# Reshaping a minibinder against homoisocitrate dehydrogenase

Target, bacterial homoisocitrate dehydrogenase (possibly one domain of it): MPGANLGTRFAVFEAVHGSAPDIAGKGIANPIAVIRSAALLLEHVGHGAAGARIERAVIKTLQAGVGLTGDIGGTGTTATITDQIIKNLGA

Binder, an 88-residue minibinder, as it starts: QHVSYRIDIELLDDGWRLRLYARARGEPPVLLLSVRVDDPDDLAESIIRVARAAPERGASATFYVVARREGDADPAELEVRDPARLAR

Co-folded model of the target and the binder:
């Protein structure tokens, strides 16, 4: 789960990307944790509509099961899962 | 060895600037990508594309997502990203 560090003067959100040496540098890493951290940050700083669009698109992508990376049961890449999330922003 | 990535979201008068930095321990941050967003309808997609651009190295990476905006309560306490100072 992504972590959050909220100061009184700015918002800082931290996401920890899982350790997987056999996938390092191969373009198959799952970027969802970072993307959801950004959505949470947008909601915090008054851009909740954009944040909600991102979160909804992520959920749609996971539910559809298309283009997912190997760590969550798919055969896709960082590019394919990202492309699916972007596609689902427009729904 | 250990690398952190940071997505800076700067709120401008009429848009946003998104920047992706990478930093290895003990080294200065390196700007990997900078994108200007003018249309709020493009903000969500632009953030996702910036997040995709972060290369993965080694066993793990830590990501930070940081927002700042002109006129926040005290910009002097924001970390220096790009530009170097916010209250100048």
């Amino acid at each position: 789960m992504p972590g959050a560090n909220l100061g009184t003067r700015f918002a800082v959100f931290e996401a920890v990307h899982g350790s997987a040496p056999d996938i390092a540098g191969k373009g198959i890493a799952n970027p969802i944790a970072v993307i959801r951290s950004a959505a949470l940050l947008l909601e915090h700083v008054g851009h909740g509509a954009a944040g909600a669009r991102i979160e909804r698109a992520v959920i749609k992508t996971l539910q559809a099961g298309v283009g997912l990376t190997g760590d969550i049961g798919g055969t896709g890449t960082t590019a394919t899962i990202t492309d699916q999330i972007i596609k689902n922003l427009g729904a | 060895q250990h690398v952190s990535y940071r997505i800076d979201i700067e709120l401008l008068d009429d848009g946003w600037r998104l920047r992706l930095y990478a930093r290895a321990r003990g080294e200065p941050p390196v700007l990997l990508l900078s994108v200007r967003v003018d249309d709020p309808d493009d903000l969500a997609e632009s953030i996702i594309r910036v997040a995709r651009a972060a290369p993965e190295r080694g066993a793990s990476a830590t990501f930070y997502v940081v927002a700042r905006r002109e006129g926040d309560a005290d910009p002097a306490e924001l970390e220096v990203r790009d530009p170097a100072r916010l209250a100048r």

The enzyme belongs to a lysine biosynthesis pathway. Every structure and every binding result below is computed; none has been measured at the bench.

The binder meets the target in two ways. Its helix 1 lies on a greasy surface that includes the target's I35, L42, I54, I85, I86 and L89, with D83 and R53 adding charge. Its strand 4 runs beside the target's segment from A11 to H17, joined by backbone hydrogen bonds from A61, F63, V65 and A67. Near the helix, W16 on strand 2 reaches the target's H47.

Each mutant below is compared with the parent, meaning the best design so far.

## 1. D41→I + A67→L + E77→G

D41, on helix 1, makes a backbone hydrogen bond to the target's R53. A67, on strand 4, bonds to A11 through its backbone and rests on L41. E77, on strand 5, makes no lasting contact.

Binding to the target under D41→I + A67→L + E77→G is predicted to be badly impaired, and the parent stays. I41 now sits against A50 and R53, and L67 reaches V45 as well as L41. But the bond from position 41 to R53 is gone, as is W16's bond to H47, and those losses may outweigh the added greasy contact.

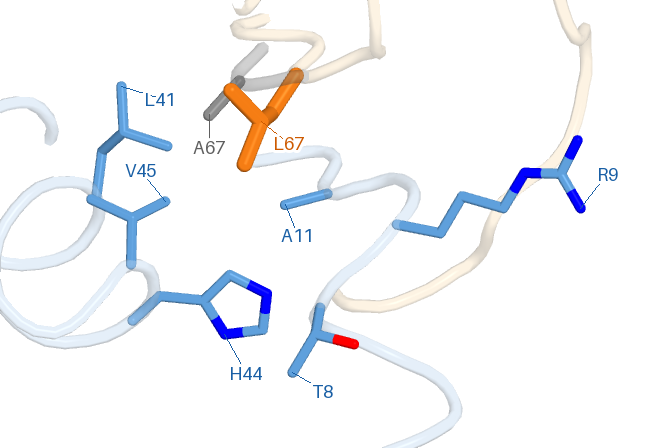
A67→L, with the old side chain in gray, the new one in orange and target residues T8, R9, A11, L41, H44 and V45 in blue. Each close-up shows one of several predicted models, with close polar atoms joined by dashes; the description keeps to bonds found in a majority of the models.

## 2. I48→A + A59→L

I48 is at the center of helix 1's contact, touching the target's I35, I54, I85, I86 and L89. A59, in a loop, makes a backbone hydrogen bond to S19.

I48→A + A59→L, compared with the parent, is predicted to reduce affinity for the target by a large margin. The parent stays. The model finds no placement it trusts, so no new contacts can be read. Alanine is probably too small to replace isoleucine among five greasy neighbors, though the change at 59 may share the blame.

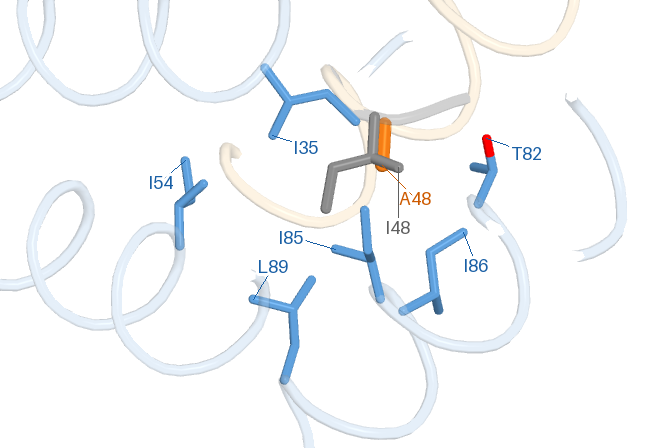
I48→A beside target residues I35, I54, T82, I85, I86 and L89.

## 3. F63→E + D74→N + E77→Q

F63, on strand 4, bonds to A15 through its backbone, while its ring lies near A15, H17 and V34. D74 and E77 touch nothing steadily.

The mutant binds the target about as well as the parent, probably, and the parent is kept. E63 retains the backbone bond and adds a hydrogen bond to H17, which may make up for the lost ring. N74 and Q77 remain without contacts.

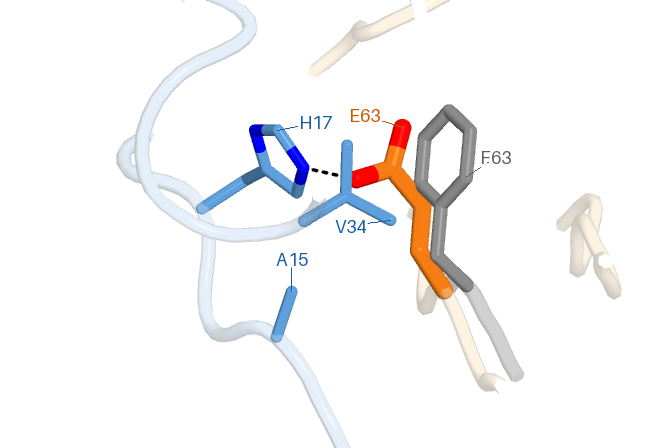
F63→E beside target residues A15, H17 and V34.

## 4. R52→F + R69→E + D72→E

R52, on helix 1, forms a salt bridge with the target's D83 and lies against A79 and T82. R69, on strand 4, has no steady contact, and D72, in a loop, only grazes R9.

For the R52→F + R69→E + D72→E mutant, predicted affinity for the target relative to the parent falls, so the parent stays. F52 touches T78, A79 and T82, and E72 gains a salt bridge with R9. D83, however, is left without a partner of opposite charge, a plausible cost.

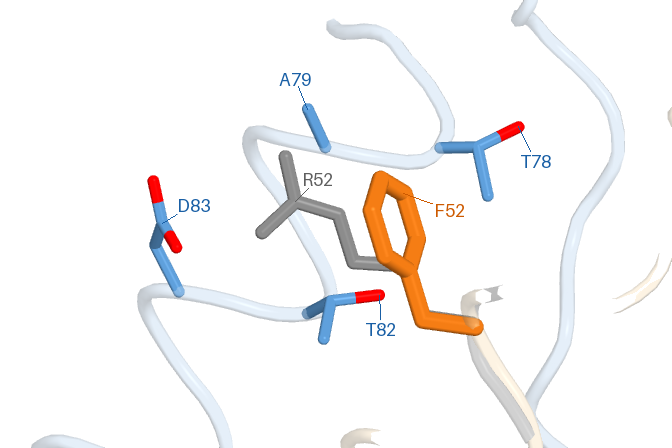
R52→F beside target residues T78, A79, T82 and D83.

## 5. I9→L + L43→F

I9, on strand 1, lightly touches the target's L41 and L42. L43, on helix 1, leans on H47.

Judged against the parent, the mutant's predicted hold on the target is looser, and the parent is kept. F43 actually gains L42 while keeping H47, and L9 trades L41 for V45. V65 loses its contact with A38. These small shifts don't clearly explain the drop.

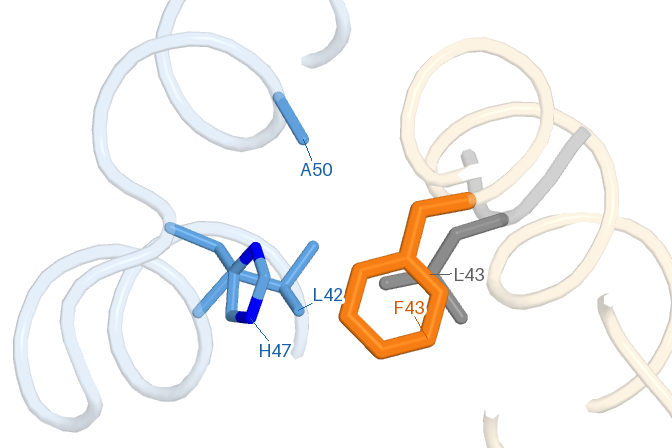
L43→F beside target residues L42, H47 and A50.

## 6. E45→D + S60→N + A67→I

E45, on helix 1, lies against the target's I86. S60, in a loop, touches S19. A67 again supplies its backbone bond to A11 and its contact with L41.

In the event of E45→D + S60→N + A67→I, affinity for the target will probably decrease sharply. The parent stays. The binder has no trustworthy placement, so the contacts can't say which change matters. Added bulk at 67 is one suspect, since leucine there also belonged to a failing set.

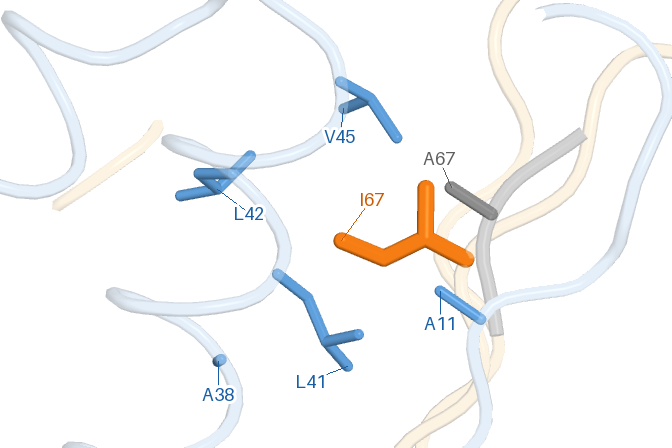
A67→I beside target residues A11, A38, L41, L42 and V45.

## 7. A44→P + R52→E + R85→Y

A44, on helix 1, touches the target's I54 and L89. R52 holds D83 in a salt bridge and lies against A79 and T82. R85, in a loop near the end of the chain, has no steady contact.

Binding to the target under A44→P + R52→E + R85→Y is predicted to be improved, and this mutant becomes the parent. P44 adds A50 and R53 to its contacts, and Y85 meets R9 and F10. E52 keeps only T82, but the binder's R49 takes over the salt bridge with D83. The wider contact may explain the gain, which belongs to the three changes jointly.

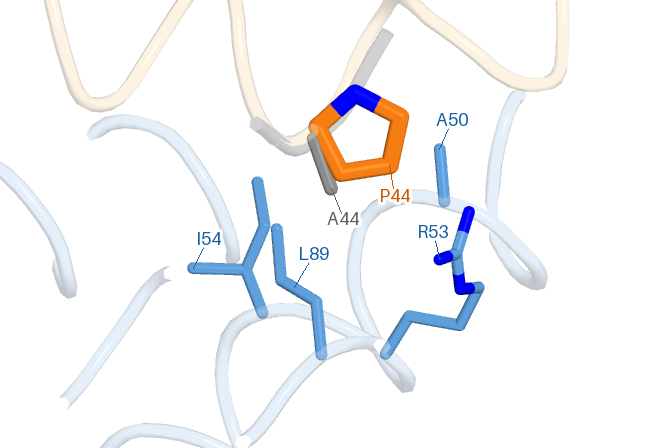
A44→P beside target residues A50, R53, I54 and L89.

## 8. A51→D + A61→L

A51, on helix 1, sits against the target's V34. A61, on strand 4, skims E14 and A15.

A51→D + A61→L, compared with the parent, is predicted to reduce affinity for the target greatly. The parent stays. No reliable placement emerges. A charged aspartate is a poor match for greasy V34, which may contribute, but the bulkier residue at 61 can't be cleared.

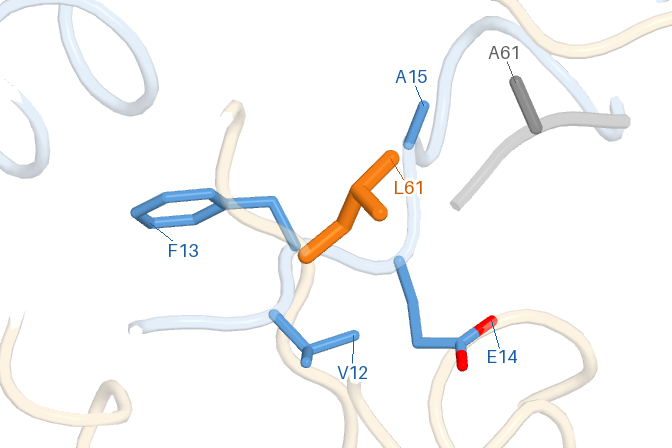
A61→L, laid onto the earlier design's pose, beside target residues V12, F13, E14 and A15.

## 9. W16→F + I47→V + L78→I

W16 hydrogen-bonds to the target's H47 and lies against it. I47, on helix 1, touches L42. L78, on strand 5, has no steady contact.

The mutant binds the target far worse than the parent, probably, and the parent is kept. All three changes are modest swaps of one greasy residue for another, yet the model loses confidence in where the binder sits. Nothing in the contacts singles out a cause.

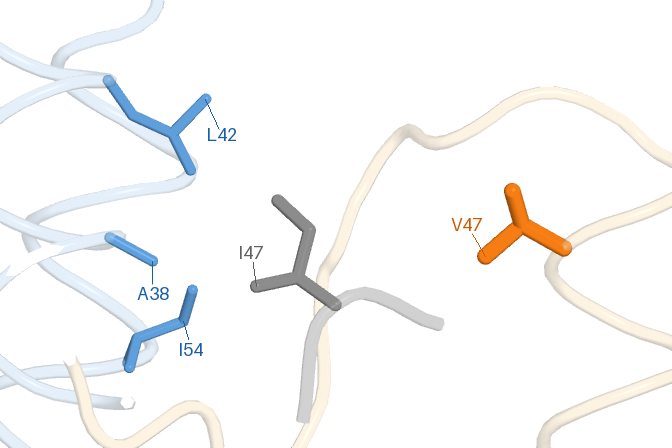
I47→V, laid onto the earlier design's pose, beside target residues A38, L42 and I54.

## 10. E79→P + R81→I + L86→R

E79, on strand 5, just reaches the target's F10. R81, on the same strand, has no steady contact. L86, in the closing loop, rests on V12.

For the E79→P + R81→I + L86→R mutant, predicted affinity for the target relative to the parent stays level, and the parent is kept. P79 still just reaches F10. I81 takes up the contact with V12, while R86 forms a salt bridge with E14. These gains may simply balance the loss of L86.

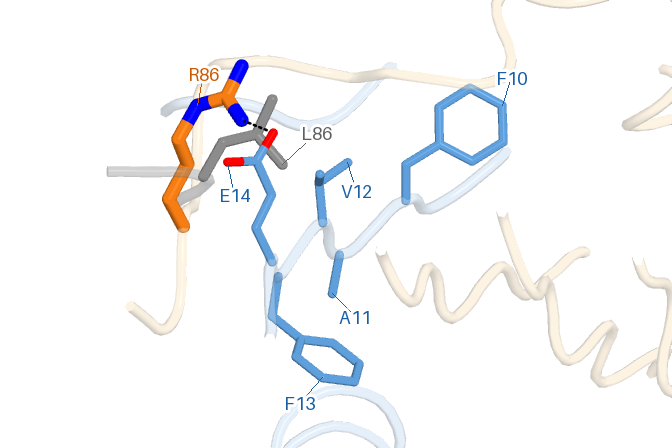
L86→R beside target residues F10, A11, V12, F13 and E14.

## 11. W16→F + P55→L

W16 bonds to and lies against the target's H47. P55, toward the end of helix 1, touches nothing steadily.

Judged against the parent, the mutant's predicted hold on the target is firmer, and it becomes the new parent. F16 keeps its contact with H47 but not the hydrogen bond. L55 now meets A29, N30, P31 and V34, and L43 gains L42 as the binder shifts. The new greasy contact at 55 is a likely contributor, though the two changes are not separated.

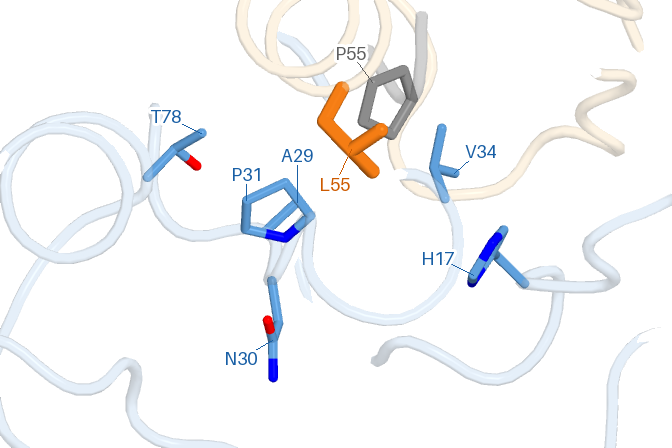
P55→L beside target residues H17, A29, N30, P31, V34 and T78.

## 12. E52→A + A67→M + P83→L

In the current parent, E52 lies against the target's T82, and A67 against L41. P83, in a loop, has no steady contact.

In the event of E52→A + A67→M + P83→L, affinity for the target will probably decrease. The parent stays. A52 still touches T82, M67 reaches both L41 and V45, and L83 touches nothing. But the binder shifts, and R49 loses its salt bridge with D83. That unpaired charge may again be part of the cost.

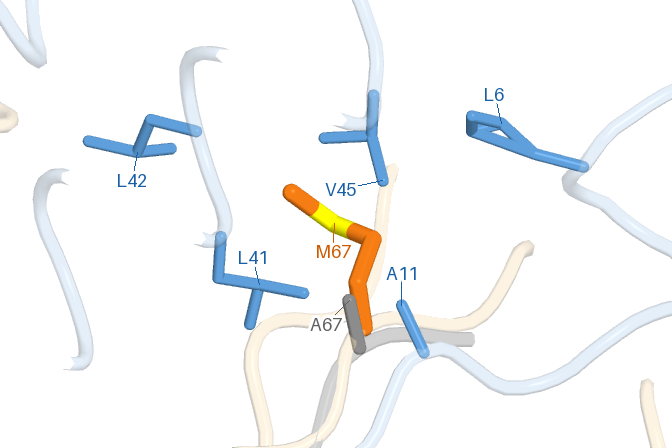
A67→M beside target residues L6, A11, L41, L42 and V45.

## 13. V66→P + L86→I

V66, on strand 4, makes slight contact with the target's A11 and L41. L86 has no steady contact in this parent.

Binding to the target under V66→P + L86→I is predicted to be severely impaired, and the parent is kept. Neither new residue touches the target. The binder shifts, with A51 losing I35 and V65 losing A38, while I9 gains L41. Proline often disturbs a strand, which may be the trouble here.

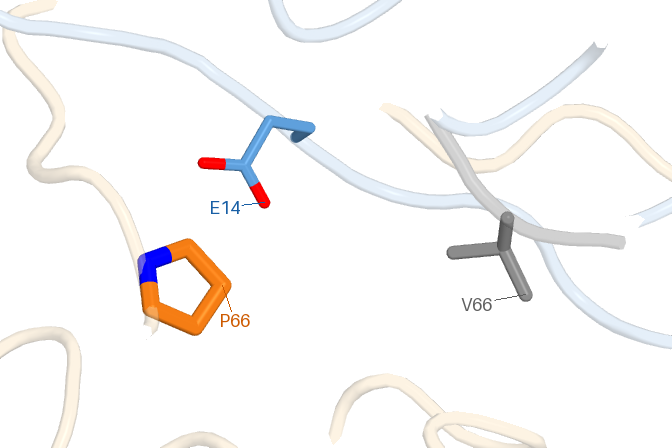
V66→P, with the old binder laid onto the new pose, beside target residue E14.

## 14. A59→G + A73→P + D82→V

A59 lightly touches the target's H17, A24 and A29. A73, in a loop, and D82, on strand 5, have no steady contact.

A59→G + A73→P + D82→V, compared with the parent, is predicted to enhance affinity for the target, and this mutant becomes the parent. G59 keeps a faint touch on A29, P73 comes near R9, and V82 comes near N30 and V34. After a shift, R69's side chain hydrogen-bonds to the backbone of V45, A76 meets H44 and Y85 meets G70. Replacing a charge with valine near V34 may help, but the three changes share the credit.

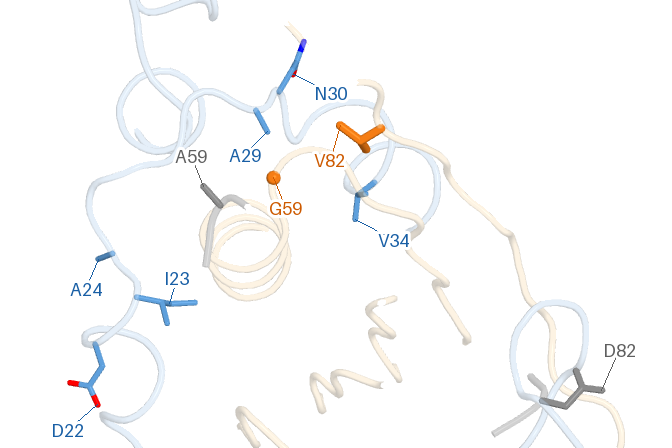
A59→G and D82→V beside target residues D22, I23, A24, A29, N30 and V34.

## 15. V35→S + F63→W + V66→K

V35, on strand 3, has no steady contact. F63 rests on the target's V34, and V66 just touches L41.

The mutant binds the target far worse than the parent, probably, and the parent stays. W63 hydrogen-bonds to the backbone of V34 and also covers A38, so its own contacts grow. K66 touches nothing, and the binder settles in a different pose. Giving position 66 a charge near greasy L41 may be harmful, but the set doesn't isolate it.

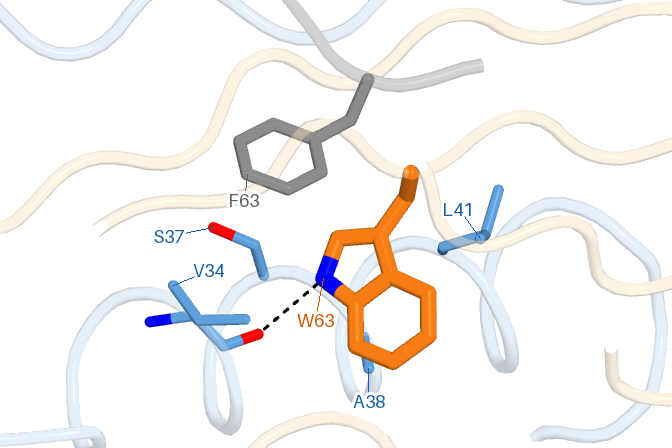
F63→W, with the old binder laid onto the new pose, beside target residues V34, S37, A38 and L41.

## 16. F16→W + P44→A + L55→P

These changes restore the starting residues at three positions. F16 lies on the target's H47; P44 touches A50, R53, I54 and L89; L55 covers A29, N30, P31 and V34.

For the F16→W + P44→A + L55→P mutant, predicted affinity for the target relative to the parent falls steeply. The parent stays. W16 regains its hydrogen bond to H47, but A44 keeps only I54 and L89, P55 touches nothing, and the pose is different. The lost greasy contact at 44 and 55 is a reasonable explanation.

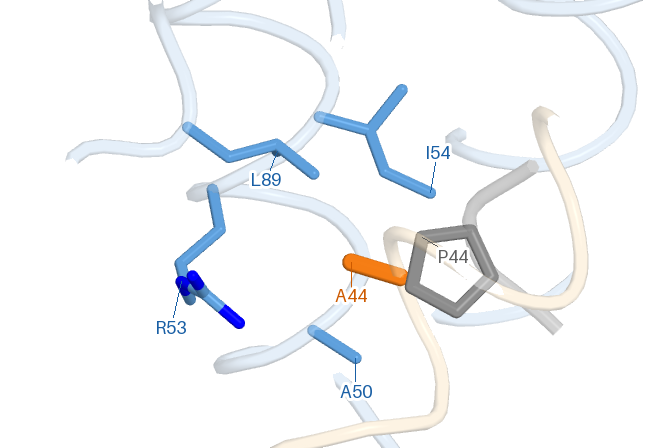
P44→A beside target residues A50, R53, I54 and L89.

## 17. P44→L + R57→I + D72→Q

P44 touches the same four target residues as before. R57, near the end of helix 1, skims I23, and D72 skims R9.

Judged against the parent, the mutant's predicted hold on the target is much looser, and the parent is kept. L44 touches all four of proline's neighbors, I57 skims G25, and Q72 touches nothing. Elsewhere, D41 loses its backbone bond to R53, L43 loses L42 and I47 loses I54. Those losses along the helix may matter more than anything at 44 itself.

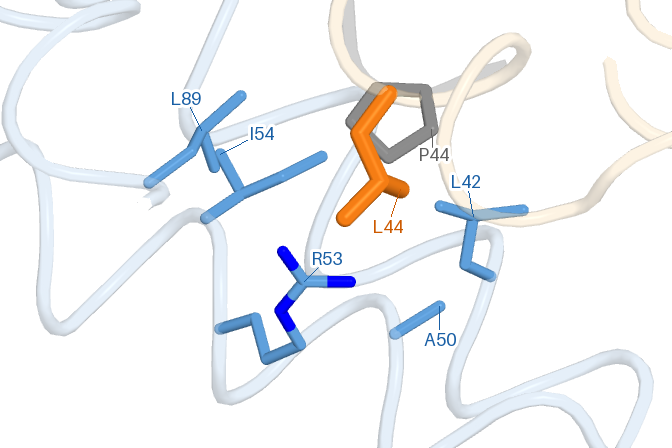
P44→L beside target residues L42, A50, R53, I54 and L89.

## 18. F16→W + R57→G

F16 lies on the target's H47, and R57 skims I23.

In the event of F16→W + R57→G, affinity for the target will probably decrease markedly. The parent stays. W16 still lies on H47, without a hydrogen bond this time, and G57 touches nothing. L43 loses L42, while I48 gains I54. Such small differences don't account for so large a fall.

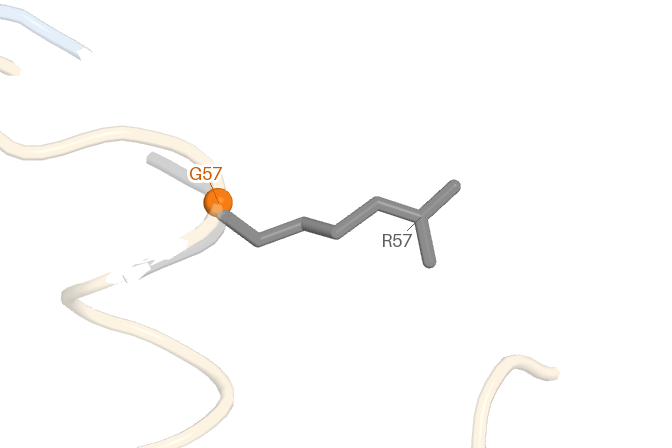
R57→G, with the old binder laid onto the new pose and no target residue close enough to draw.

## 19. S34→H + Y64→L + E79→Q

S34 on strand 3, Y64 on strand 4 and E79 on strand 5 all lack steady contact with the target in this parent.

Binding to the target under S34→H + Y64→L + E79→Q is predicted to be preserved, and the parent is kept. The new residues make no steady contact either. A slight shift gives I48 the target's I54 and costs A67 its touch on L41. Positions away from the interface would be expected to matter little.

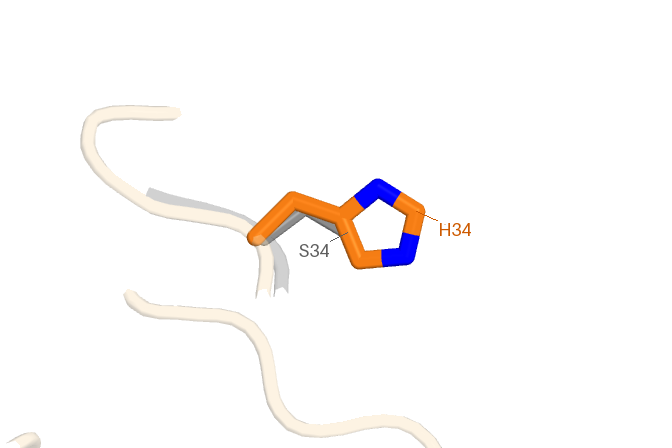
S34→H, with the old binder laid onto the new pose and no target residue close enough to draw.

## The final design

The best design is mutant 14, predicted to bind far better than the starting one. It carries W16→F, A44→P, R52→E, P55→L, A59→G, A73→P, D82→V and R85→Y.

Final design: QHVSYRIDIELLDDGFRLRLYARARGEPPVLLLSVRVDDPDDLPESIIRVAEAALERGGSATFYVVARREGDPDPAELEVRVPAYLAR

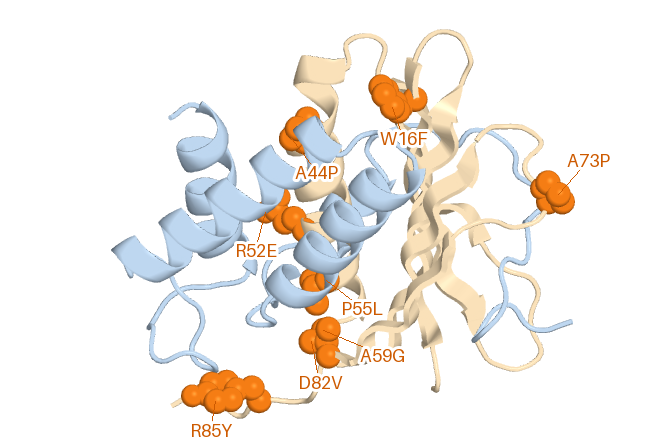
The whole final complex, with the target in pale blue, the binder in pale orange and the side chains that differ from the start as orange spheres.

## What this target wants from a binder

The predictions favor a helix with a greasy face. Position 48 appears to need a full-sized residue such as isoleucine, set among the target's I35, I85, I86 and L89. Position 55 favors leucine, which covers A29, N30, P31 and V34. Position 44 favors proline over alanine or leucine, and position 16 favors phenylalanine against H47, although phenylalanine also appeared in one failing set. All of these residues were tested only alongside other changes.

Charge needs placing with care. D83 seems to want a positive partner: R49 fills that role in the final design, with E52 beside it, and both mutants that left D83 unpaired were predicted to be weaker. D41's backbone bond to R53 also looks worth keeping, as it was missing from two poor mutants. Aspartate at 51, facing greasy V34 or I35, is best avoided.

On strand 4, position 67 favors small alanine; leucine, isoleucine and methionine all came in weaker sets, even where they touched more of the target. Position 66 favors valine over proline or lysine. Position 63 is more forgiving, since glutamate was tolerated there, though tryptophan belonged to a poor set. At 57, both isoleucine and glycine accompanied large losses, so arginine is the safer choice, for reasons the contacts don't reveal.

The broader lesson is that a new contact is not always a gain. Several mutants touched more of the target at the changed position and were still predicted to bind worse, so a change is best judged by what it does to the whole interface.